Side-chain recognition of a Bacillaceae metallo-hydrolase by a helical minibinder

The target was a metallo-hydrolase of the metallo-β-lactamase (MBL) fold from the Bacillaceae, and the sequence used may represent a single domain of it.

Target sequence: DLTPIHTPGHSPGHVVYYHEKDRVLIGGDLFMSKKGQLKRPIAMFTANMEEAVESAGIVKELKPKVVSICHGCDVEEPHKQIDKYLAQFSLNYNIF

Starting binder, 87 residues: SRGRALALVDRIIGILLRAMERVSQDMARQLRAWQRANRGRVDQEVVAFFQELVEVLEDLADPGDPEVFRLLREARREIRRLRRALQ

Folding the sequences together gives this model.
Amino acid sequence: DLTPIHTPGHSPGHVVYYHEKDRVLIGGDLFMSKKGQLKRPIAMFTANMEEAVESAGIVKELKPKVVSICHGCDVEEPHKQIDKYLAQFSLNYNIF
Amino acid sequence: SRGRALALVDRIIGILLRAMERVSQDMARQLRAWQRANRGRVDQEVVAFFQELVEVLEDLADPGDPEVFRLLREARREIRRLRRALQ
């Protein structure tokens, strides 16, 4: 059984799916990833990046064992890096 | 000139779409949608966007598929030309 969770930002209707029994988050375009690290989605493909980053906060709530990412490697226990991820995004936005 | 910069944008998109079709049809659909929504747009943010797409495609590509890497090298050359045209 997969629980849909509305995670707007990349698109207004973006949804992730959570498999509670296995604790797997099917993340779609909520994140990209490289070498086990979460990365922000591609900016020009993303309708509202601030909203997408806010939606990424679901990882703190769910604490999934793994997030499956459409364009990147799976990331284990993503909640352990989510604060670092959010800090990196906040710094990028403040460059202006 | 603006005409040359727009021609470079079109050329780069064509190269990236060819690479994307070997790597991710979903990315190809997203780039086509971006192109439709952004016709005539040429600026440094577009350069940065194309550079990001090359990096993403390089990370996602099958190391055993040399055609993707050939296309990405070609894309990098054209992106460099576009950057110069905008200076």
């Amino acid at each position: 059984d997969l629980t849909p969770i509305h995670t707007p930002g990349h698109s207004p209707g973006h949804v992730v799916y959570y498999h509670e029994k296995d604790r797997v988050l099917i993340g779609g375009d909520l994140f990209m990833s490289k070498k086990g690290q979460l990365k922000r989605p591609i900016a020009m493909f993303t309708a509202n990046m601030e909203e997408a980053v806010e939606s990424a906060g679901i990882v703190k709530e769910l604490k999934p064992k793994v997030v499956s990412i459409c364009h990147g490697c799976d990331v284990e226990e993503p909640h352990k890096q989510i604060d670092k991820y959010l800090a990196q995004f906040s710094l990028n936005y403040n460059i202006f | 000139s603006r005409g040359r910069a727009l021609a470079l944008v079109d050329r780069i998109i064509g190269i990236l779409l060819r690479a994307m079709e070997r790597v991710s049809q979903d990315m190809a659909r997203q780039l086509r949608a971006w192109q439709r929504a952004n016709r005539g747009r040429v600026d440094q943010e577009v350069v940065a966007f194309f550079q990001e797409l090359v990096e993403v495609l390089e990370d996602l590509a099958d190391p055993g598929d040399p055609e993707v890497f050939r296309l990405l090298r070609e894309a990098r050359r054209e992106i460099r030309r576009l950057r110069r045209a905008l200076q």

The site lay mostly in loops. It comprised the largely nonpolar stretch P41, I42, A43, M44 and F45, the segment C70, H71 and G72, and the polar residues H10 and D29, with M32 and K34 contributed by strands. The binder faced it chiefly with its second and third helices. All structures and effects on binding described here came from computational prediction, and none was measured. Each mutant was made from, and compared with, the best design up to that point, called the reference.

For the binder in complex with the target, the double mutation M27T and Q30M was predicted to reduce affinity greatly. In the binder's second helix, M27 had rested against target H71, while Q30 had hydrogen-bonded to target H10 and lain against F45. The mutant could not be placed reliably on the target. Threonine has less reach than methionine, and methionine lacks the hydrogen-bonding amide of glutamine, so either substitution could have been responsible. Neither was kept.

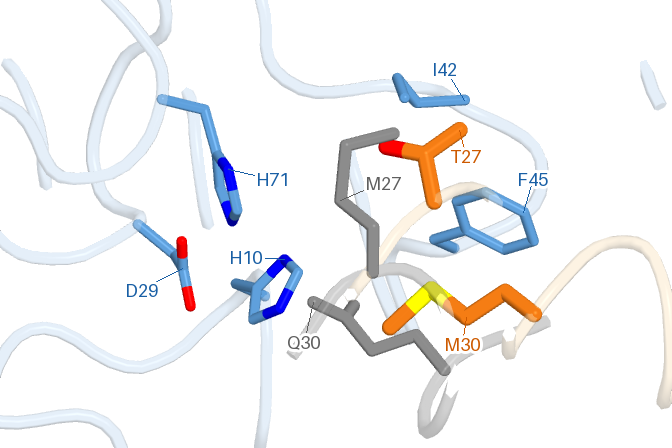
Binder mutations M27T and Q30M near target H10, D29, I42, F45 and H71, with old side chains in gray, new ones in orange and target residues in blue. Throughout, dashed lines are the polar contacts of just the one model drawn; only those that persist from model to model count as bonds in the text.

The L60Y mutant is best thought of as a downgrade to predicted binding. L60, in the binder's third helix, had made a nonpolar contact with target H71, and with tyrosine the binding mode became uncertain. A long, rigid phenol may have fitted poorly in a space that suited leucine, which was retained.

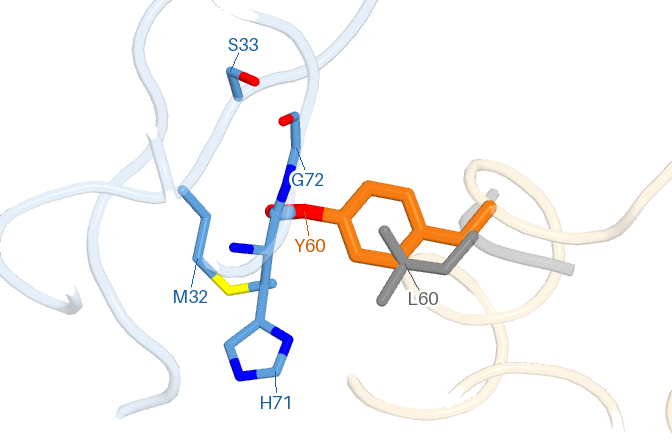
Binder mutation L60Y with target M32, S33, H71 and G72.

With D26E and L31R together, the computed affinity for the target decreased. Both positions lay in the second helix, where D26 had touched target H71 close to the like charge of target D29, and L31 had leaned on target F45. No dependable arrangement of the complex emerged. Glutamate preserved the potential repulsion, and arginine brought a charge to a nonpolar contact, but their effects could not be separated. The reference was unchanged.

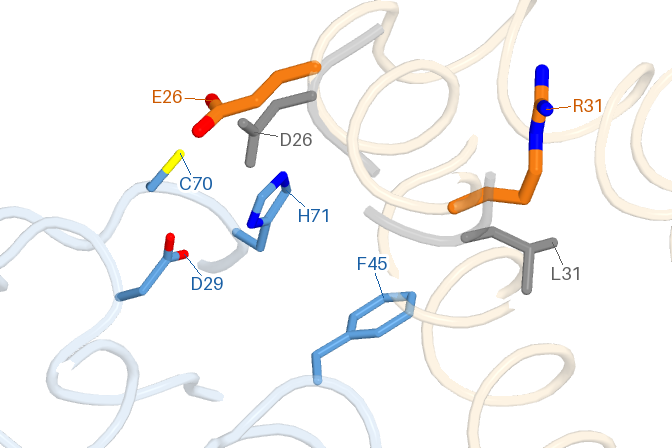
Binder mutations D26E and L31R, laid onto the earlier design's pose, with target D29, F45, C70 and H71.

In the modelled complex, E45Q was an affinity-neutral change. Binder E45, in the third helix, only grazed target M44, and glutamine did the same. The charge at this peripheral position apparently mattered little, and the mutation was not adopted.

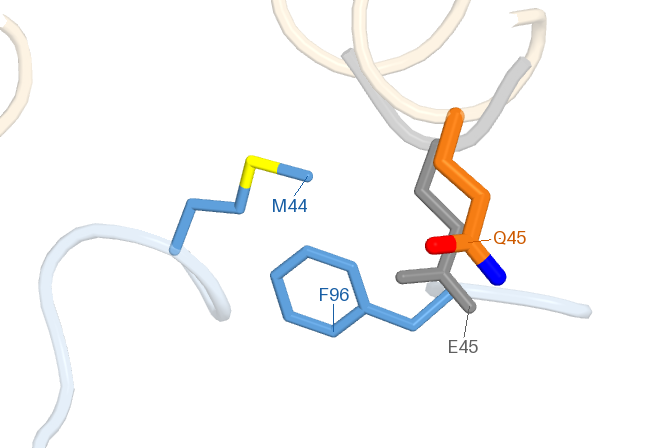
Binder mutation E45Q with target M44 and F96.

The pairing of Q30K with L31M can be regarded as an upgrade to predicted binding. Like the glutamine before it, binder K30 hydrogen-bonded to target H10 and lay against F45, but it also formed a salt bridge with target D29. Lysine suits such a boundary, since its methylene chain can cover an aromatic ring while its amino group reaches a carboxylate. Binder M31 preserved the contact that leucine had made with F45. The salt bridge was a plausible source of the gain, although neither mutation was tested alone. This mutant became the reference.

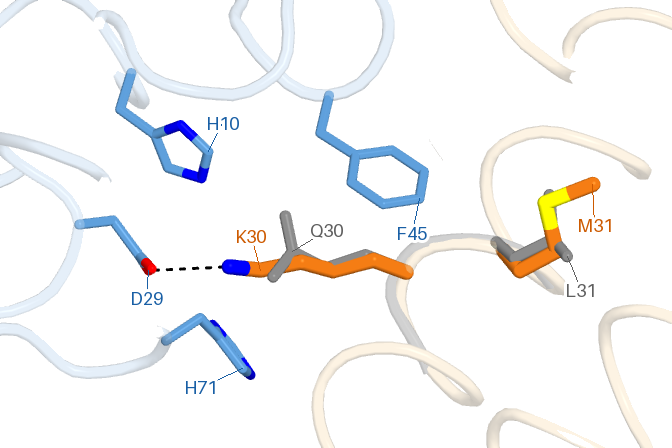
Binder mutations Q30K and L31M with target H10, D29, F45 and H71.

When E45Q was introduced into this new reference, predicted affinity was maintained. Either side chain again did no more than brush target M44, and the binder kept its glutamate.

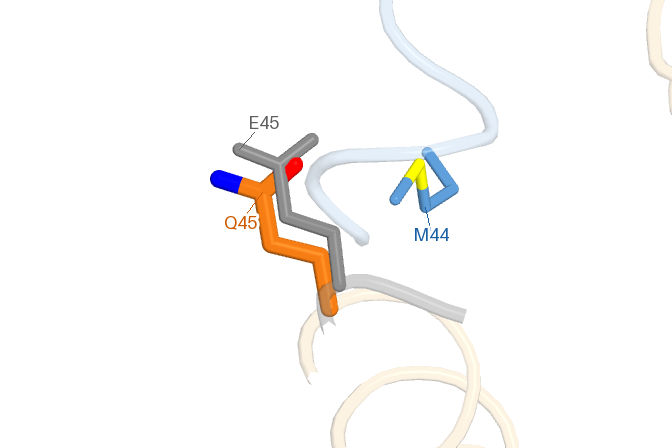
Binder mutation E45Q with target M44.

The M27L mutation was computed to enhance the binder's affinity. Methionine at this second-helix position had touched target H71, whereas leucine reached both H71 and F45. Binder W34 also gained a contact with F45. The compact, branched side chain probably filled the space between the two target rings more effectively, and this mutant became the reference.

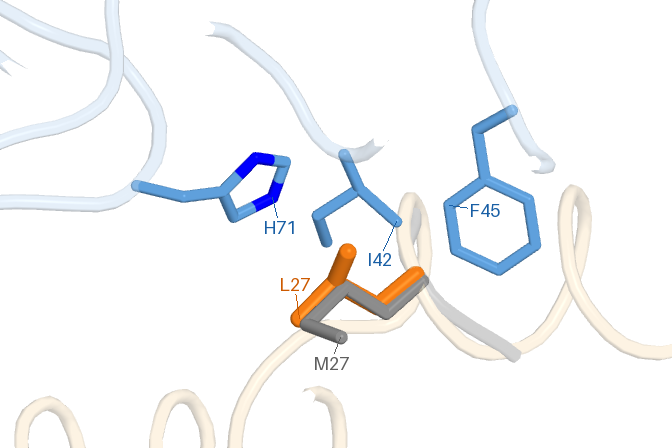
Binder mutation M27L with target I42, F45 and H71.

The R41K mutant amounted to a downgrade in modelled binding. R41, in a binder loop, had lain against target M44, which lysine scarcely reached. Since both residues are positive, the loss more likely reflected the greater length and broad, flat guanidinium group of arginine, which can cover a methionine side chain. Arginine was retained.

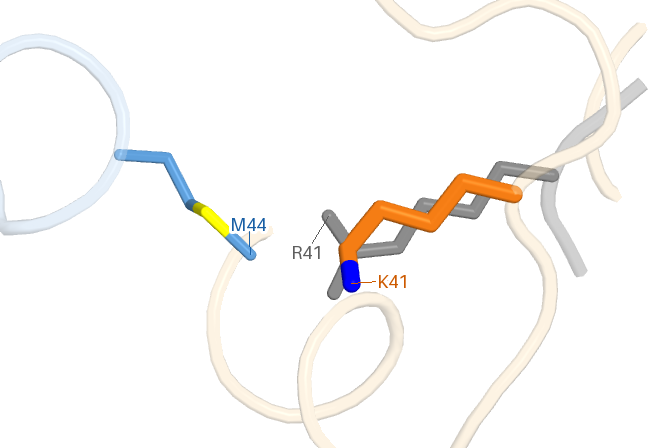
Binder mutation R41K with target M44.

The V56L mutant's expected affinity for the target stayed about the same. In the third helix, binder V56 had sat against target M32 and I42, and leucine kept M32 while exchanging I42 for H71. Elsewhere, binder L53 lost its contact with I42, and binder D59 no longer nestled against target K34. The larger residue seemed to redistribute the packing without improving it, so valine stayed.

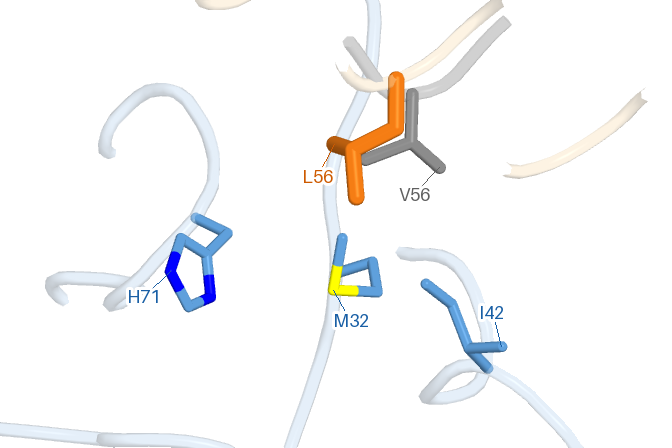
Binder mutation V56L with target M32, I42 and H71.

For the complex, E52R was predicted to be a strongly affinity-reducing change. Binder E52, in the third helix, had rested against target I42, and the arginine mutant had no well-defined position on the target. In the starting design E52 had also paired with target R40, so a positive charge here may have been repelled, although that salt bridge was not evident in the current reference. The mutation was discarded.

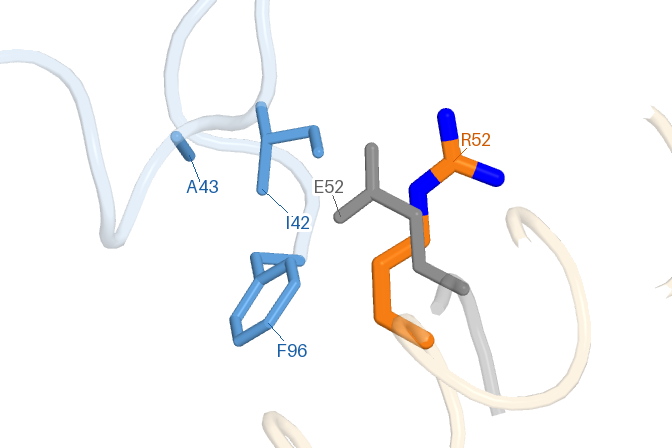
Binder mutation E52R with target I42, A43 and F96.

Combining F49L with E52R also counted as a downgrade to predicted binding. Binder F49, in the third helix, had spanned target I42, M44 and F45, but leucine touched only M44, and R52 made no lasting contact in place of the one with I42. Binder M31, F50 and L53 gained contacts with M44. Meanwhile, binder S24 lost its hydrogen bond to H71, W34 left F45, and L53 left I42. The interface thus appeared to shift toward M44 at the expense of other contacts, although this did not explain why the decline was milder than with E52R alone. Neither mutation was carried forward.

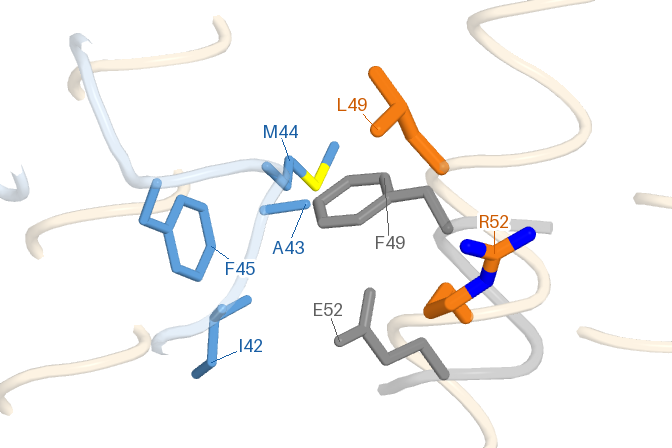
Binder mutations F49L and E52R with target I42, A43, M44 and F45.

With E45D, the computed affinity was essentially unchanged. The shorter acid at binder position 45 remained in marginal contact with target M44, suggesting that length mattered as little there as charge. The reference stood.

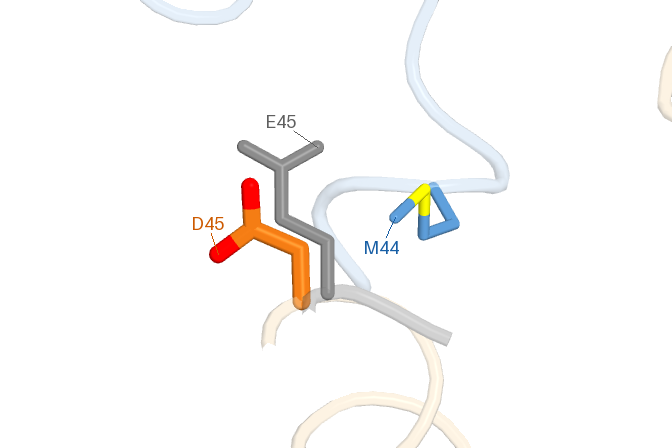
Binder mutation E45D with target M44.

The double mutation K30N and E52L was predicted to lower the binder's affinity sharply. Binder K30 had engaged target H10, D29 and F45, and binder E52 had touched target I42. The mutant adopted no convincing bound arrangement. Asparagine could not supply the salt bridge, and leucine removed a carboxylate, but this mutant alone could not apportion the loss. Both were rejected.

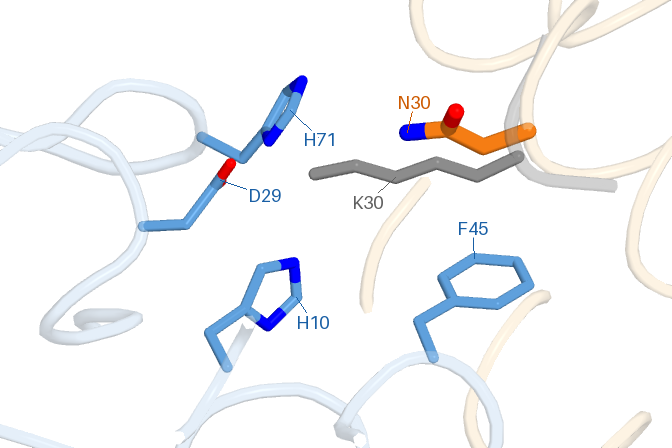
Binder mutation K30N, laid onto the earlier design's pose, with target H10, D29, F45 and H71.

L27A together with L60I is best read as a large downgrade to modelled binding. Both binder leucines had bordered target H71, with L27 also reaching F45, and the mutant's placement was unreliable. Alanine removed most of one side chain, while isoleucine moved the branch of the other closer to the backbone. Either could have loosened the packing around H71, and both leucines were kept.

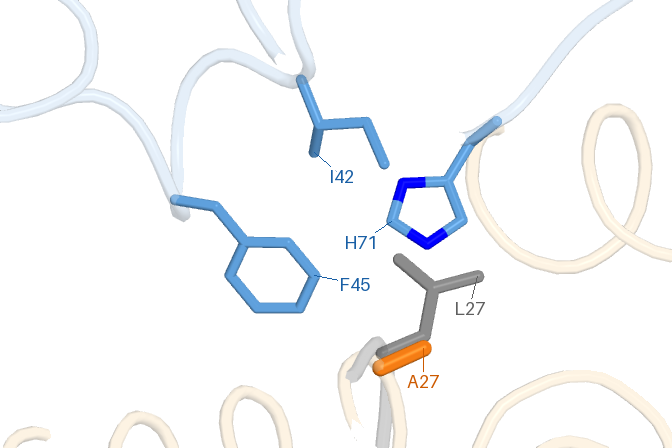
Binder mutation L27A, laid onto the earlier design's pose, with target I42, F45 and H71.

With K30N alone, predicted affinity for the target fell steeply. Binder N30 still touched target F45, but the hydrogen bond to H10 and the salt bridge with D29 were gone. Asparagine was presumably too short for the former and lacked the charge for the latter. This mutation was therefore enough to cause a large loss without E52L, and lysine was retained.

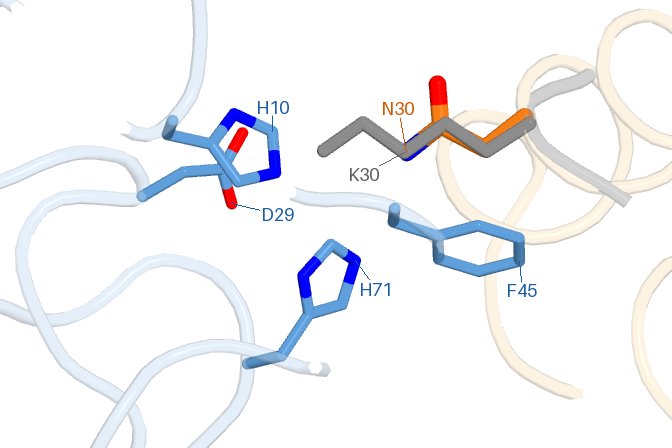
Binder mutation K30N with target H10, D29, F45 and H71.

In the modelled complex, F49W was an affinity-enhancing change. Where the binder's phenylalanine had touched target I42, M44 and F45, tryptophan lay against A43 and M44. Binder M31 and F50 gained contacts with M44, and M20, in the first helix, reached F45. Leucine at position 49 had also drawn neighbors toward M44, in a mutant confounded by E52R, so that shift was no guarantee of improvement. The broad indole may have helped by covering A43 as well. This mutant became the reference.

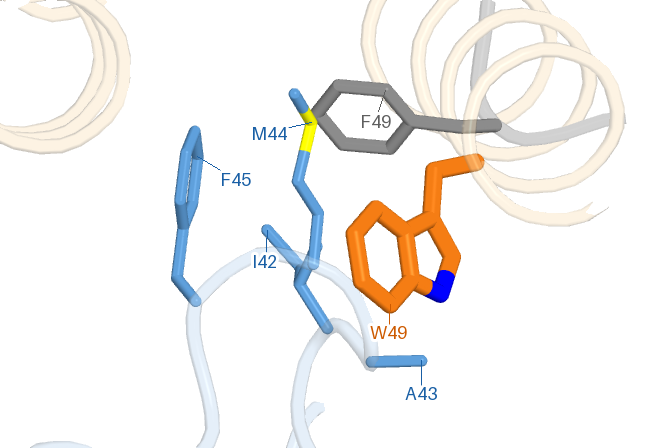
Binder mutation F49W with target I42, A43, M44 and F45.

The L60T mutant can be considered a downgrade to expected binding. Binder L60 had rested on target H71, whereas the shorter, more polar threonine made no persistent contact with the target. Taken with the tyrosine result, this suggested a need for a nonpolar side chain of intermediate size. Leucine was retained.

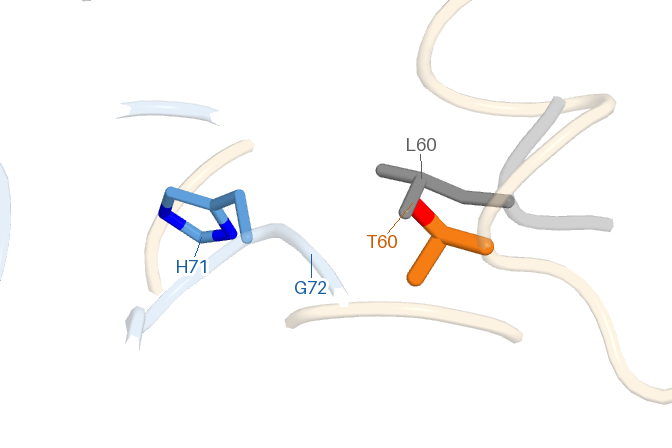
Binder mutation L60T with target H71 and G72.

The best design overall carried M27L, Q30K, L31M and F49W. It was predicted to bind far better than the starting design, and its interface was modelled with confidence.

Final binder: SRGRALALVDRIIGILLRAMERVSQDLARKMRAWQRANRGRVDQEVVAWFQELVEVLEDLADPGDPEVFRLLREARREIRRLRRALQ

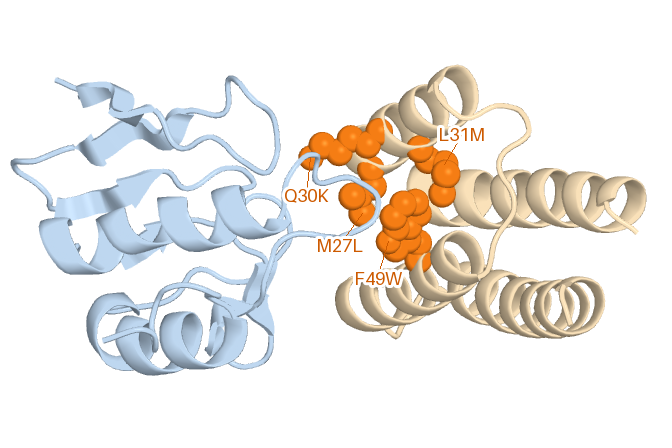
The whole final complex, with the target in pale blue, the binder in pale orange and the side chains that differ from the start as orange spheres.

The predictions favored broad nonpolar coverage of the target loop from I42 to F45. In the final design, binder M20, L27, K30, M31, W34 and L53 surrounded target F45, while M31, W34, W49, F50 and L53 covered M44, and V56 bridged M32 and I42. Tryptophan was preferred at binder position 49, and arginine over lysine at 41. Around target H71, leucine was favored at binder positions 27 and 60, alongside a hydrogen bond from D26.

The favored polar contacts were a long, positive side chain at binder position 30 to reach target D29, and glutamate at 52, which in the final model touched I42 and hydrogen-bonded to the backbone of A43. Binder D59 paired with target K34, although it was never varied. Binder position 45 tolerated glutamine or aspartate, and 56 tolerated leucine. The predictions argued against a short, neutral residue at 30, arginine at 52, and either tyrosine or threonine at 60, and, less certainly because they were tested only in pairs, against small residues at 27 or a charge at 31.